Q: How does a nanobody cover a sheet of exposed aromatic and aliphatic side chains while also satisfying the histidines and charged groups around them? That is the problem posed by this site on a bleomycin resistance protein from Bacteroidota.

The target is: MAENKENFSHSATILSVSNMEESLSFYSDKLGFNINFTWREPIEYAVLKRGDVNVHLSLQDPEVTNNGLHTNLYVFVYDVDGLYQDFVNKGVNRISKPETHDYGMRDFDVRDPDGHVLCFGRGTE

The starting nanobody is: QVQLQESGGGLVQAGGSLRLSCTTSGLPYRSLADSWFRQAPGEEREFVGAILQPVRSSDYADSVKGRFTISRDNAKNTFYLQMNSLKTEDTAVYYCAALLEIVEFEGGETNYWGQGTQVTVSS

Predicted structure:
Amino acid sequence: MAENKENFSHSATILSVSNMEESLSFYSDKLGFNINFTWREPIEYAVLKRGDVNVHLSLQDPEVTNNGLHTNLYVFVYDVDGLYQDFVNKGVNRISKPETHDYGMRDFDVRDPDGHVLCFGRGTE
Amino acid sequence: QVQLQESGGGLVQAGGSLRLSCTTSGLPYRSLADSWFRQAPGEEREFVGAILQPVRSSDYADSVKGRFTISRDNAKNTFYLQMNSLKTEDTAVYYCAALLEIVEFEGGETNYWGQGTQVTVSS
Repeated sequence: MAENKENFSHSATILSVSNMEESLSFYSDKLGFNINFTWREPIEYAVLKRGDVNVHLSLQDPEVTNNGLHTNLYVFVYDVDGLYQDFVNKGVNRISKPETHDYGMRDFDVRDPDGHVLCFGRGTE
Repeated sequence: QVQLQESGGGLVQAGGSLRLSCTTSGLPYRSLADSWFRQAPGEEREFVGAILQPVRSSDYADSVKGRFTISRDNAKNTFYLQMNSLKTEDTAVYYCAALLEIVEFEGGETNYWGQGTQVTVSS
């Protein structure tokens, strides 16, 4: 019997970063991502993963001006408040307090060194 | 199951050439990065070169730049290491490796390695 197979496999978010060393330290040391692969020396591209969440970091061309554009990424997590406390303990400074919203989500935001926003949340029920 | 198999190793005189092949099987999707490493007796495994798919480019260790080239044949599920102007210092067991970003089952790995093929460069 032939099995119906979904054609989409997975995704990764590619974040443009201005300082690869700084961003690798932030995502690995503070946000707990594993660095599974790095490209070139000095590093120009990195492949990061935590659980089922794939994040790639791509070094910006120094000739390109960042006009304030940033990526928003929503990350569903099992323990919102525990994660918040862990990030605070690790020195994440640009972080909001967890809030429970009328639409049934509890989450908080983190800004990375380039202004990318990661929201970490789950449903309240 | 993901399997990698190297071939093409052997004995060659300095200044000669060899082409190594890494045939892959069990990859439900293409690997994110394809790499070559080598290990000489009594030394740690060292990076030789890689192709990274998102940037569609290759990178090489300084010791082999200009002499070694990585290429792929997707129809054959095979990637290659072309080694030219070989030196006795290139003598090593050569390993291919593939990076998968996800696995479909619990306990799966993100990096897969071949068993290695010996390259011996005589003076």

A: It needs close nonpolar packing, plus partners for any polar groups it buries. Computation alone supplies the structures here and decides whether a mutation helps, harms or leaves binding unchanged; nothing is measured. Numbering runs sequentially along each chain, not by an antibody scheme. Mutations are always in the binder, and each variant is built on and compared with the template, the best design so far.

Q: What do L52Y, L99I and I102R do together? L52 in CDR2 lies against target F37, W39 and Y45, while in CDR3, L99 meets target F37 and I102 meets target H10.

A: The combination is predicted to weaken binding, and no reliable pose emerges. Tyrosine may crowd the aromatic patch, or arginine may suit the histidine poorly, but the effects cannot be separated.

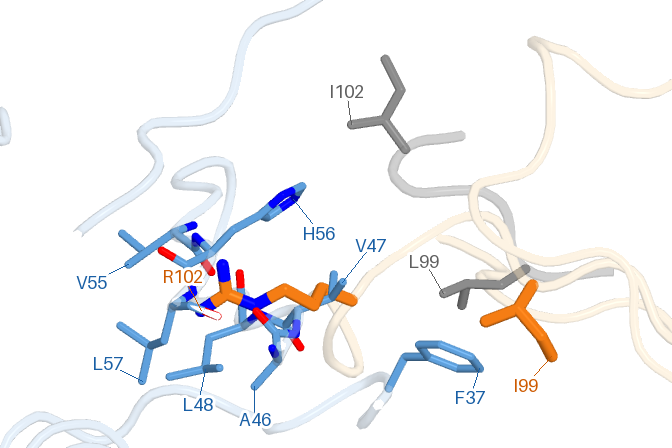
I102R and L99I overlaid on the template's pose near target F37, V47 and H56, with old side chains gray, new ones orange and target residues blue. Here and below, any dashes link polar atoms that lie close in one sampled model; the text follows the consensus of the predictions, so the two can differ.

Q: And Y29E with E101D? Y29 in CDR1 rests on target H10. E101 in CDR3 hydrogen-bonds to target H10 and H56, touches N54 and has a backbone bond to K49.

A: This variant underperforms in silico, with its placement uncertain. Aspartate keeps the charge but is one carbon shorter, so it may fall short of the histidines. Losing the tyrosine ring could also contribute.

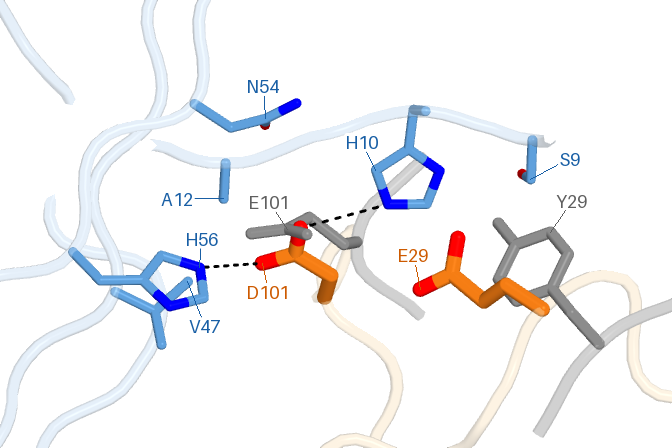
E101D and Y29E beside target H10, N54 and H56.

Q: What about I51F, L52M and S57Y in CDR2? I51 grazes target W39, S57 grazes target W39 and R40, and L52 sits on the aromatic patch.

A: They are expected to reduce affinity. The model cannot settle on a complex, so it is only an inference that two added rings and a flexible methionine fit poorly around the tryptophan.

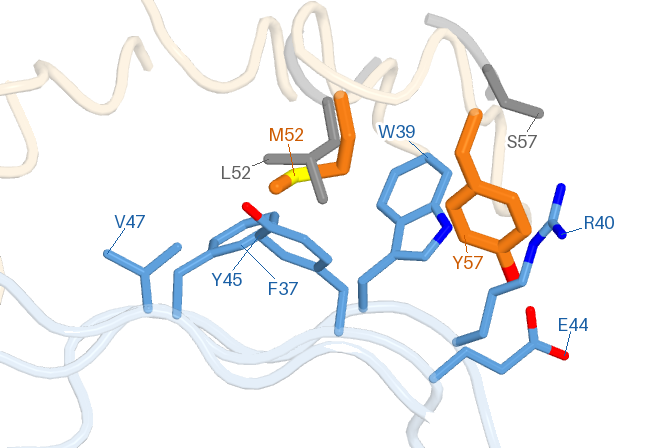
L52M and S57Y superimposed on the template's pose near target F37, W39, R40 and Y45.

Q: Suppose Y29N replaces the ring on target H10, and V55L lengthens a CDR2 side chain touching target Y45.

A: Predicted binding is about the same, so the template stays. N29 hydrogen-bonds to target S9, L55 still covers target Y45, and binder A50 gains contact with target W39. The new hydrogen bond may offset the lost ring.

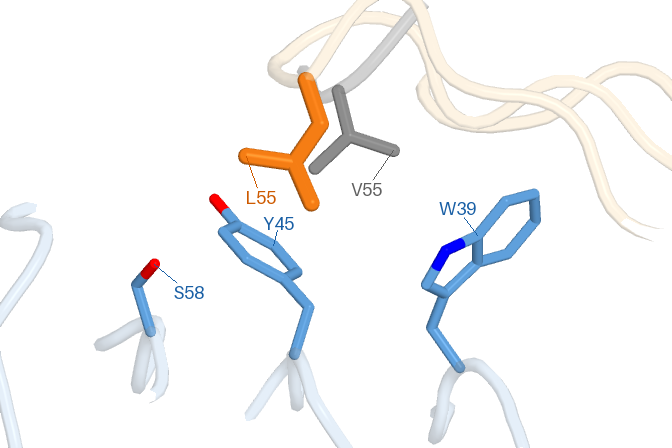
V55L with target Y45 and W39.

Q: How do P28T and A33T fare in CDR1? P28 has no lasting target contact, and A33 touches target F37.

A: They make no clear difference in silico and are not kept. T28 stays off the target and T33 retains the contact. Binder A50 now leans on target W39 and binder S57 hydrogen-bonds to it, without an evident net benefit.

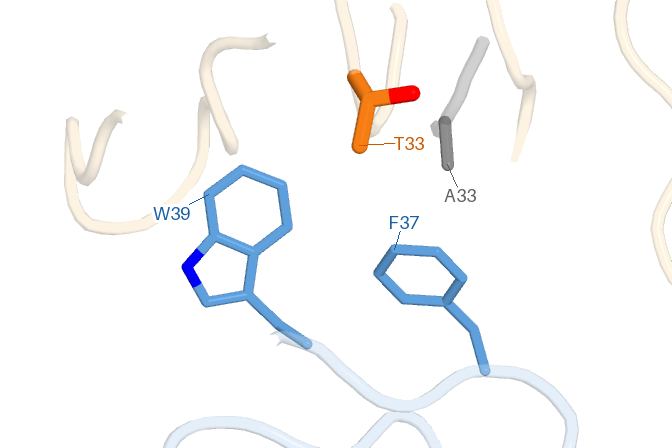
A33T next to target F37 and W39.

Q: What if V55F and E101Y put rings in place of the valine on target Y45 and the glutamate bonded to target H10 and H56?

A: The nanobody is less likely to bind, by the model, and has no dependable pose. Tyrosine is bulkier than glutamate and lacks its carboxylate, a plausible cost, though the phenylalanine may share the blame.

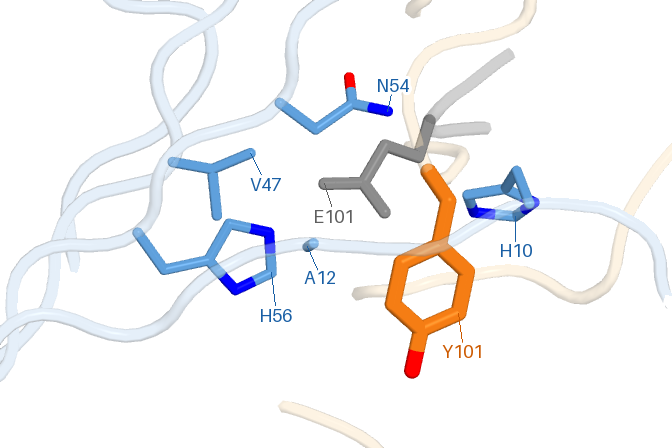
E101Y placed on the template's pose among target H10, V47, N54 and H56.

Q: Consider L32V, S57D, E101L and I102L. L32 in CDR1 contacts target V47 and H56, S57 skims target W39 and R40, E101 bonds to both target histidines, and I102 touches target H10.

A: The result is a poorer predicted binder whose position is unresolved. Leucine at 101 cannot accept side-chain hydrogen bonds, and valine at 32 has less reach, but four simultaneous changes leave the cause open.

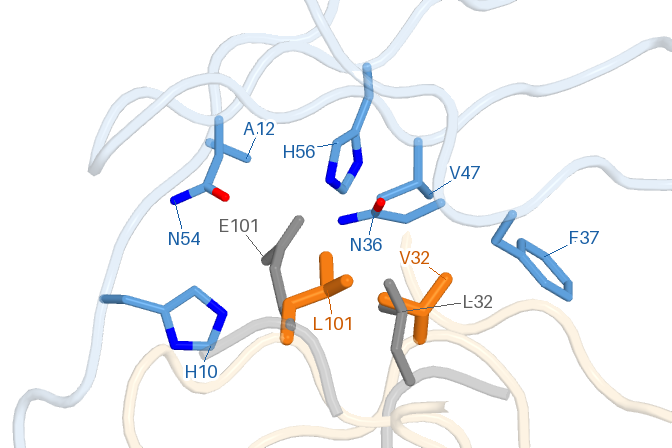
E101L and L32V near target H10, V47 and H56.

Q: What happens with Y29R and L32F, where the old residues lie on target H10 and on target V47 and H56, respectively?

A: Affinity is expected to fall, and no convincing complex forms. Position 32 may favor leucine's shape, since variants with a smaller or larger residue both lose ground, although neither tests it alone.

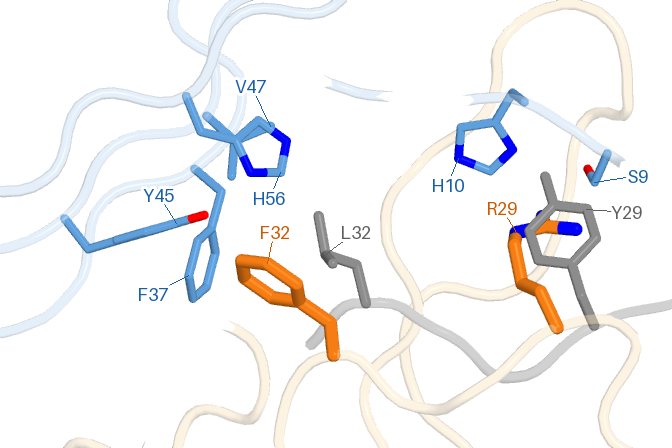
L32F and Y29R with target H10, V47 and H56.

Q: Take A33F, A50W, L52Y and S57E. A33 meets target F37, L52 spans the aromatic patch, A50 brushes target W39, and S57 brushes target W39 and R40.

A: This set is predicted to weaken binding and gives no trustworthy pose. Every replacement is larger, so crowding is a reasonable guess. An aromatic target surface does not necessarily have room for more rings.

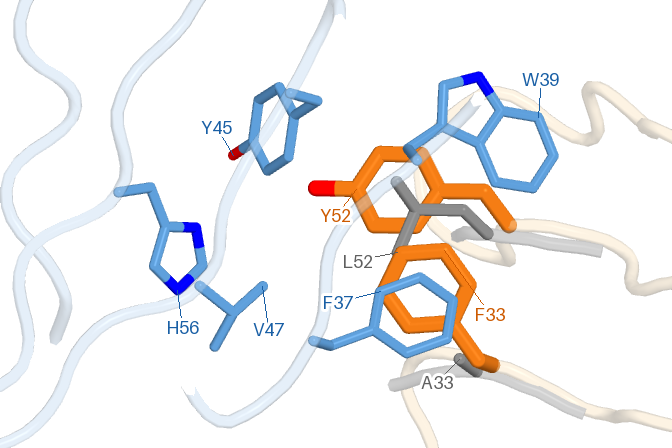
L52Y and A33F mapped onto the template's pose by target F37, W39 and Y45.

Q: And P54T, V55K, S58G and L99F? P54 and V55 lie on target Y45, S58 makes a backbone hydrogen bond to target R40, and L99 touches target F37.

A: The variant underperforms the template in silico, with no clear docking. More polar side chains may cover the tyrosine less well, while glycine could loosen CDR2 and phenylalanine could crowd its neighbors.

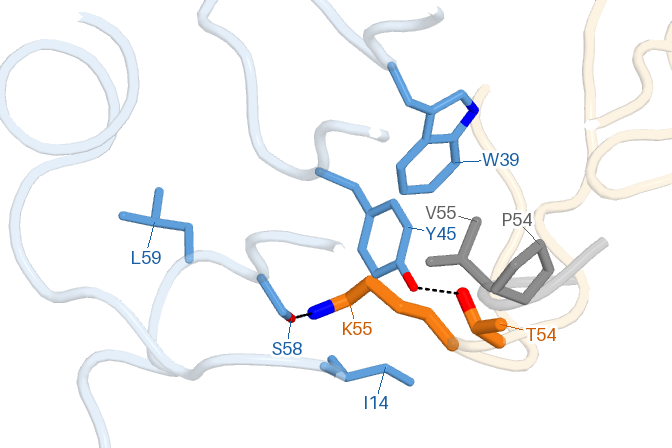
V55K and P54T near target I14, W39 and Y45.

Q: What of D59W with L99N? Binder D59 lies against target W39 and R40, and L99 against target F37.

A: By the model, binding becomes less likely, and the pose is in doubt. The pair removes a negative charge beside an arginine and puts a polar amide by a phenyl ring. Either could be costly.

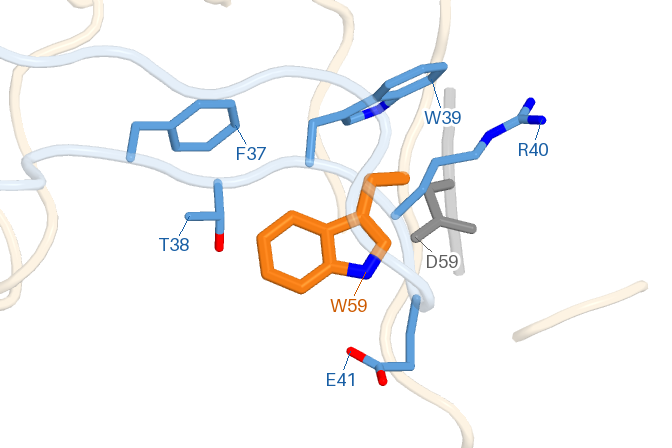
D59W beside target W39 and R40.

Q: What about V103G and E109L, at CDR3 positions with no consistent target contact?

A: These are predicted to strengthen binding, and the variant becomes the template. L109 settles on target N36 and F37, while G103 lightly touches target H10, K49 and D52. Binder L32 gains target F37, and binder A50 and S57 engage target W39. Meanwhile, E101 and I102 lose their packing on target H10, and E101's bond to it is now through the backbone. Glycine may let the loop reseat while leucine adds nonpolar surface.

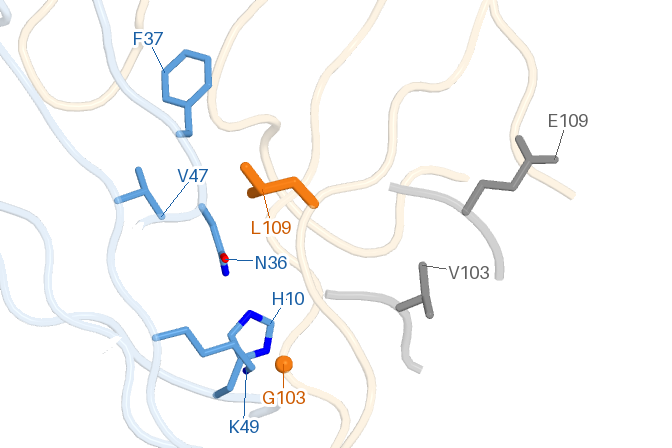
E109L and V103G near target N36, F37 and K49, with the old binder overlaid on the new pose.

Q: How do D59Y and E101L compare with that template? D59 contacts target W39 and R40. E101 bonds to target H10 and H56 and rests on N54 and H56.

A: They are expected to reduce affinity sharply, leaving no credible pose. Both carboxylates disappear, which suggests that at least one matters beside the target's arginine or histidines.

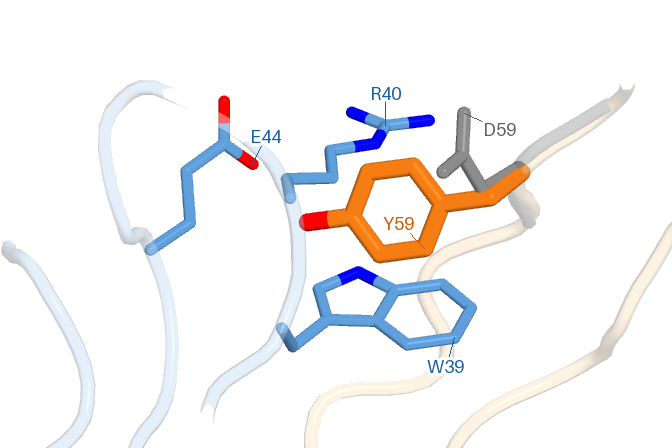
D59Y set on the template's pose near target W39, R40 and E44.

Q: What comes of A33T with N111E in CDR3? Neither old residue holds a steady target contact in this template.

A: This is a better predicted binder, and both mutations carry forward. T33 reaches target F37, binder F105 gains contact with target D52, and E111 remains off the interface. Threonine may fill a small gap, but it brought no gain alongside P28T, so the changed template or N111E may matter.

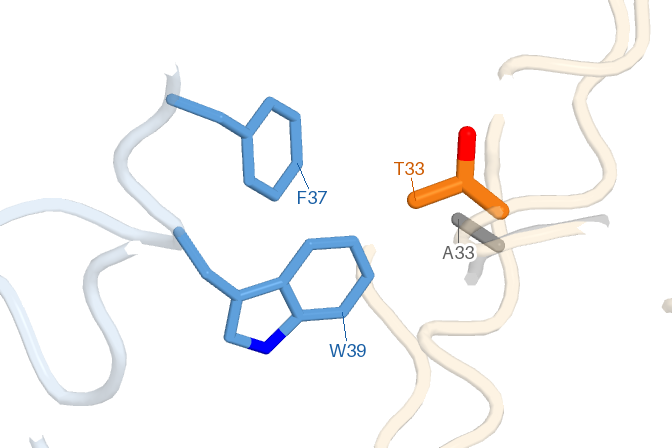
A33T facing target F37 and W39.

Q: Now take P54I, V55L, S58T and F105R. P54 and V55 touch target Y45, S58 has its backbone bond to target R40, and F105 in CDR3 lies on target G51 and D52.

A: The variant outperforms in silico and takes over as template. R105 keeps those contacts and adds a salt bridge to target D52. I54 and L55 stay on target Y45 and T58 preserves the backbone bond, though binder L109 leaves target F37. Charge pairing is an attractive explanation, but no variant isolates it.

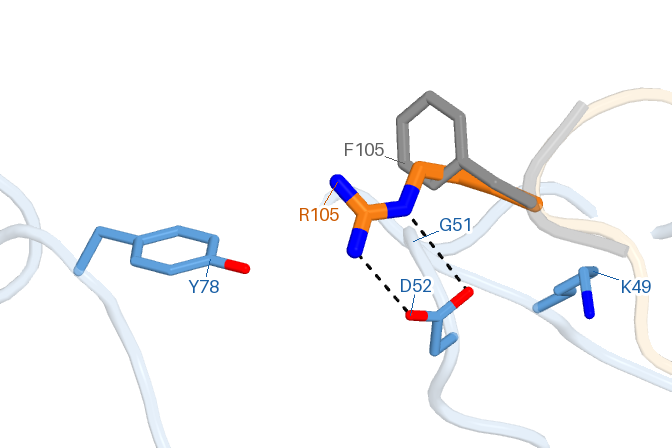
F105R with target K49, G51 and D52.

Q: What about Y29N, E101Q and I102Y? Y29 rests on target H10, E101 bonds to target H10 and H56, and I102 only grazes target H10 and K49.

A: The nanobody is much less likely to bind, by the model. Q101 hydrogen-bonds to target N54 and H56, but the backbone bond to H10 is gone. N29 skims target S9 and H10, Y102 skims H10, and binder R105 slips off target G51. Since Y29N was tolerated earlier, suspicion leans toward the lost charge at 101 or the bulk at 102, although the template has since changed.

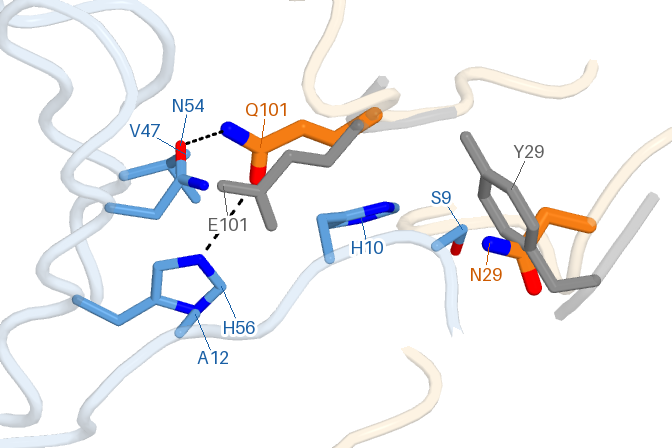
E101Q and Y29N around target S9, H10, N54 and H56.

Q: And I102T, G107E and G108P in CDR3? I102 brushes target H10 and K49, G107 brushes target N36, and G108 brushes target N36 and K49.

A: Together they are expected to enhance affinity, and they enter the template. T102 forms a backbone hydrogen bond to target H10, P108 rests on target N36, and E107 has no lasting contact. Binder E101 gains target V47, and the backbone bond to target K49 shifts from binder E104 to G103. Replacing two glycines, one with proline, may steady the loop.

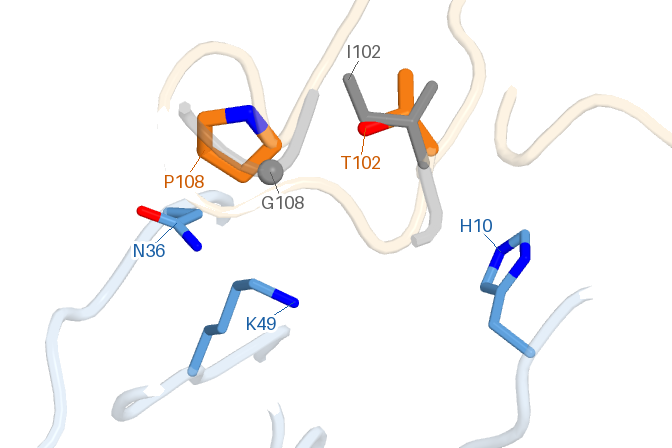
G108P and I102T near target H10, N36 and K49.

Q: Which design is best overall?

A: That last variant, a far better predicted binder than the start, with a confidently modelled interface. It carries A33T, P54I, V55L, S58T, I102T, V103G, F105R, G107E, G108P, E109L and N111E.

Its sequence is: QVQLQESGGGLVQAGGSLRLSCTTSGLPYRSLTDSWFRQAPGEEREFVGAILQILRSTDYADSVKGRFTISRDNAKNTFYLQMNSLKTEDTAVYYCAALLETGEREEPLTEYWGQGTQVTVSS

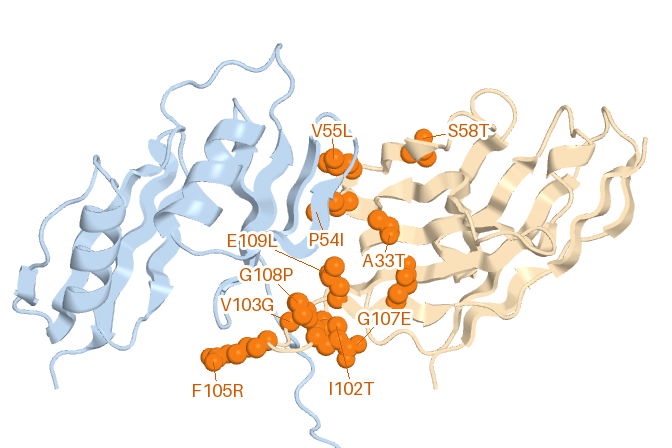
The final complex, with the target pale blue, the binder pale orange and side chains that differ from the start as orange spheres.

Q: So what does this target want from a binder?

A: The predictions favor modest, mostly aliphatic side chains over the target's aromatic patch. Binder L32, T33 and L99 cover target F37, binder A50 and L52 cover target W39, and binder L52, I54 and L55 cover target Y45. Small, polar S57 supplies a hydrogen bond to target W39.

Around that patch, they favor matched polar groups: binder E101 at target H56 and H10, binder D59 beside target R40, and binder R105 paired with target D52. Backbone bonds join binder T58, T102 and G103 to target R40, H10 and K49, respectively, while binder P108 and L109 cover target N36.

The model disfavors variants that add rings against the aromatic patch, and every variant that replaces binder L32, L52, D59, L99 or E101. Because these mutations all come in combinations, the pattern is firmer than any single assignment: avoid overfilling the aromatic face, and keep the carboxylates at its edges.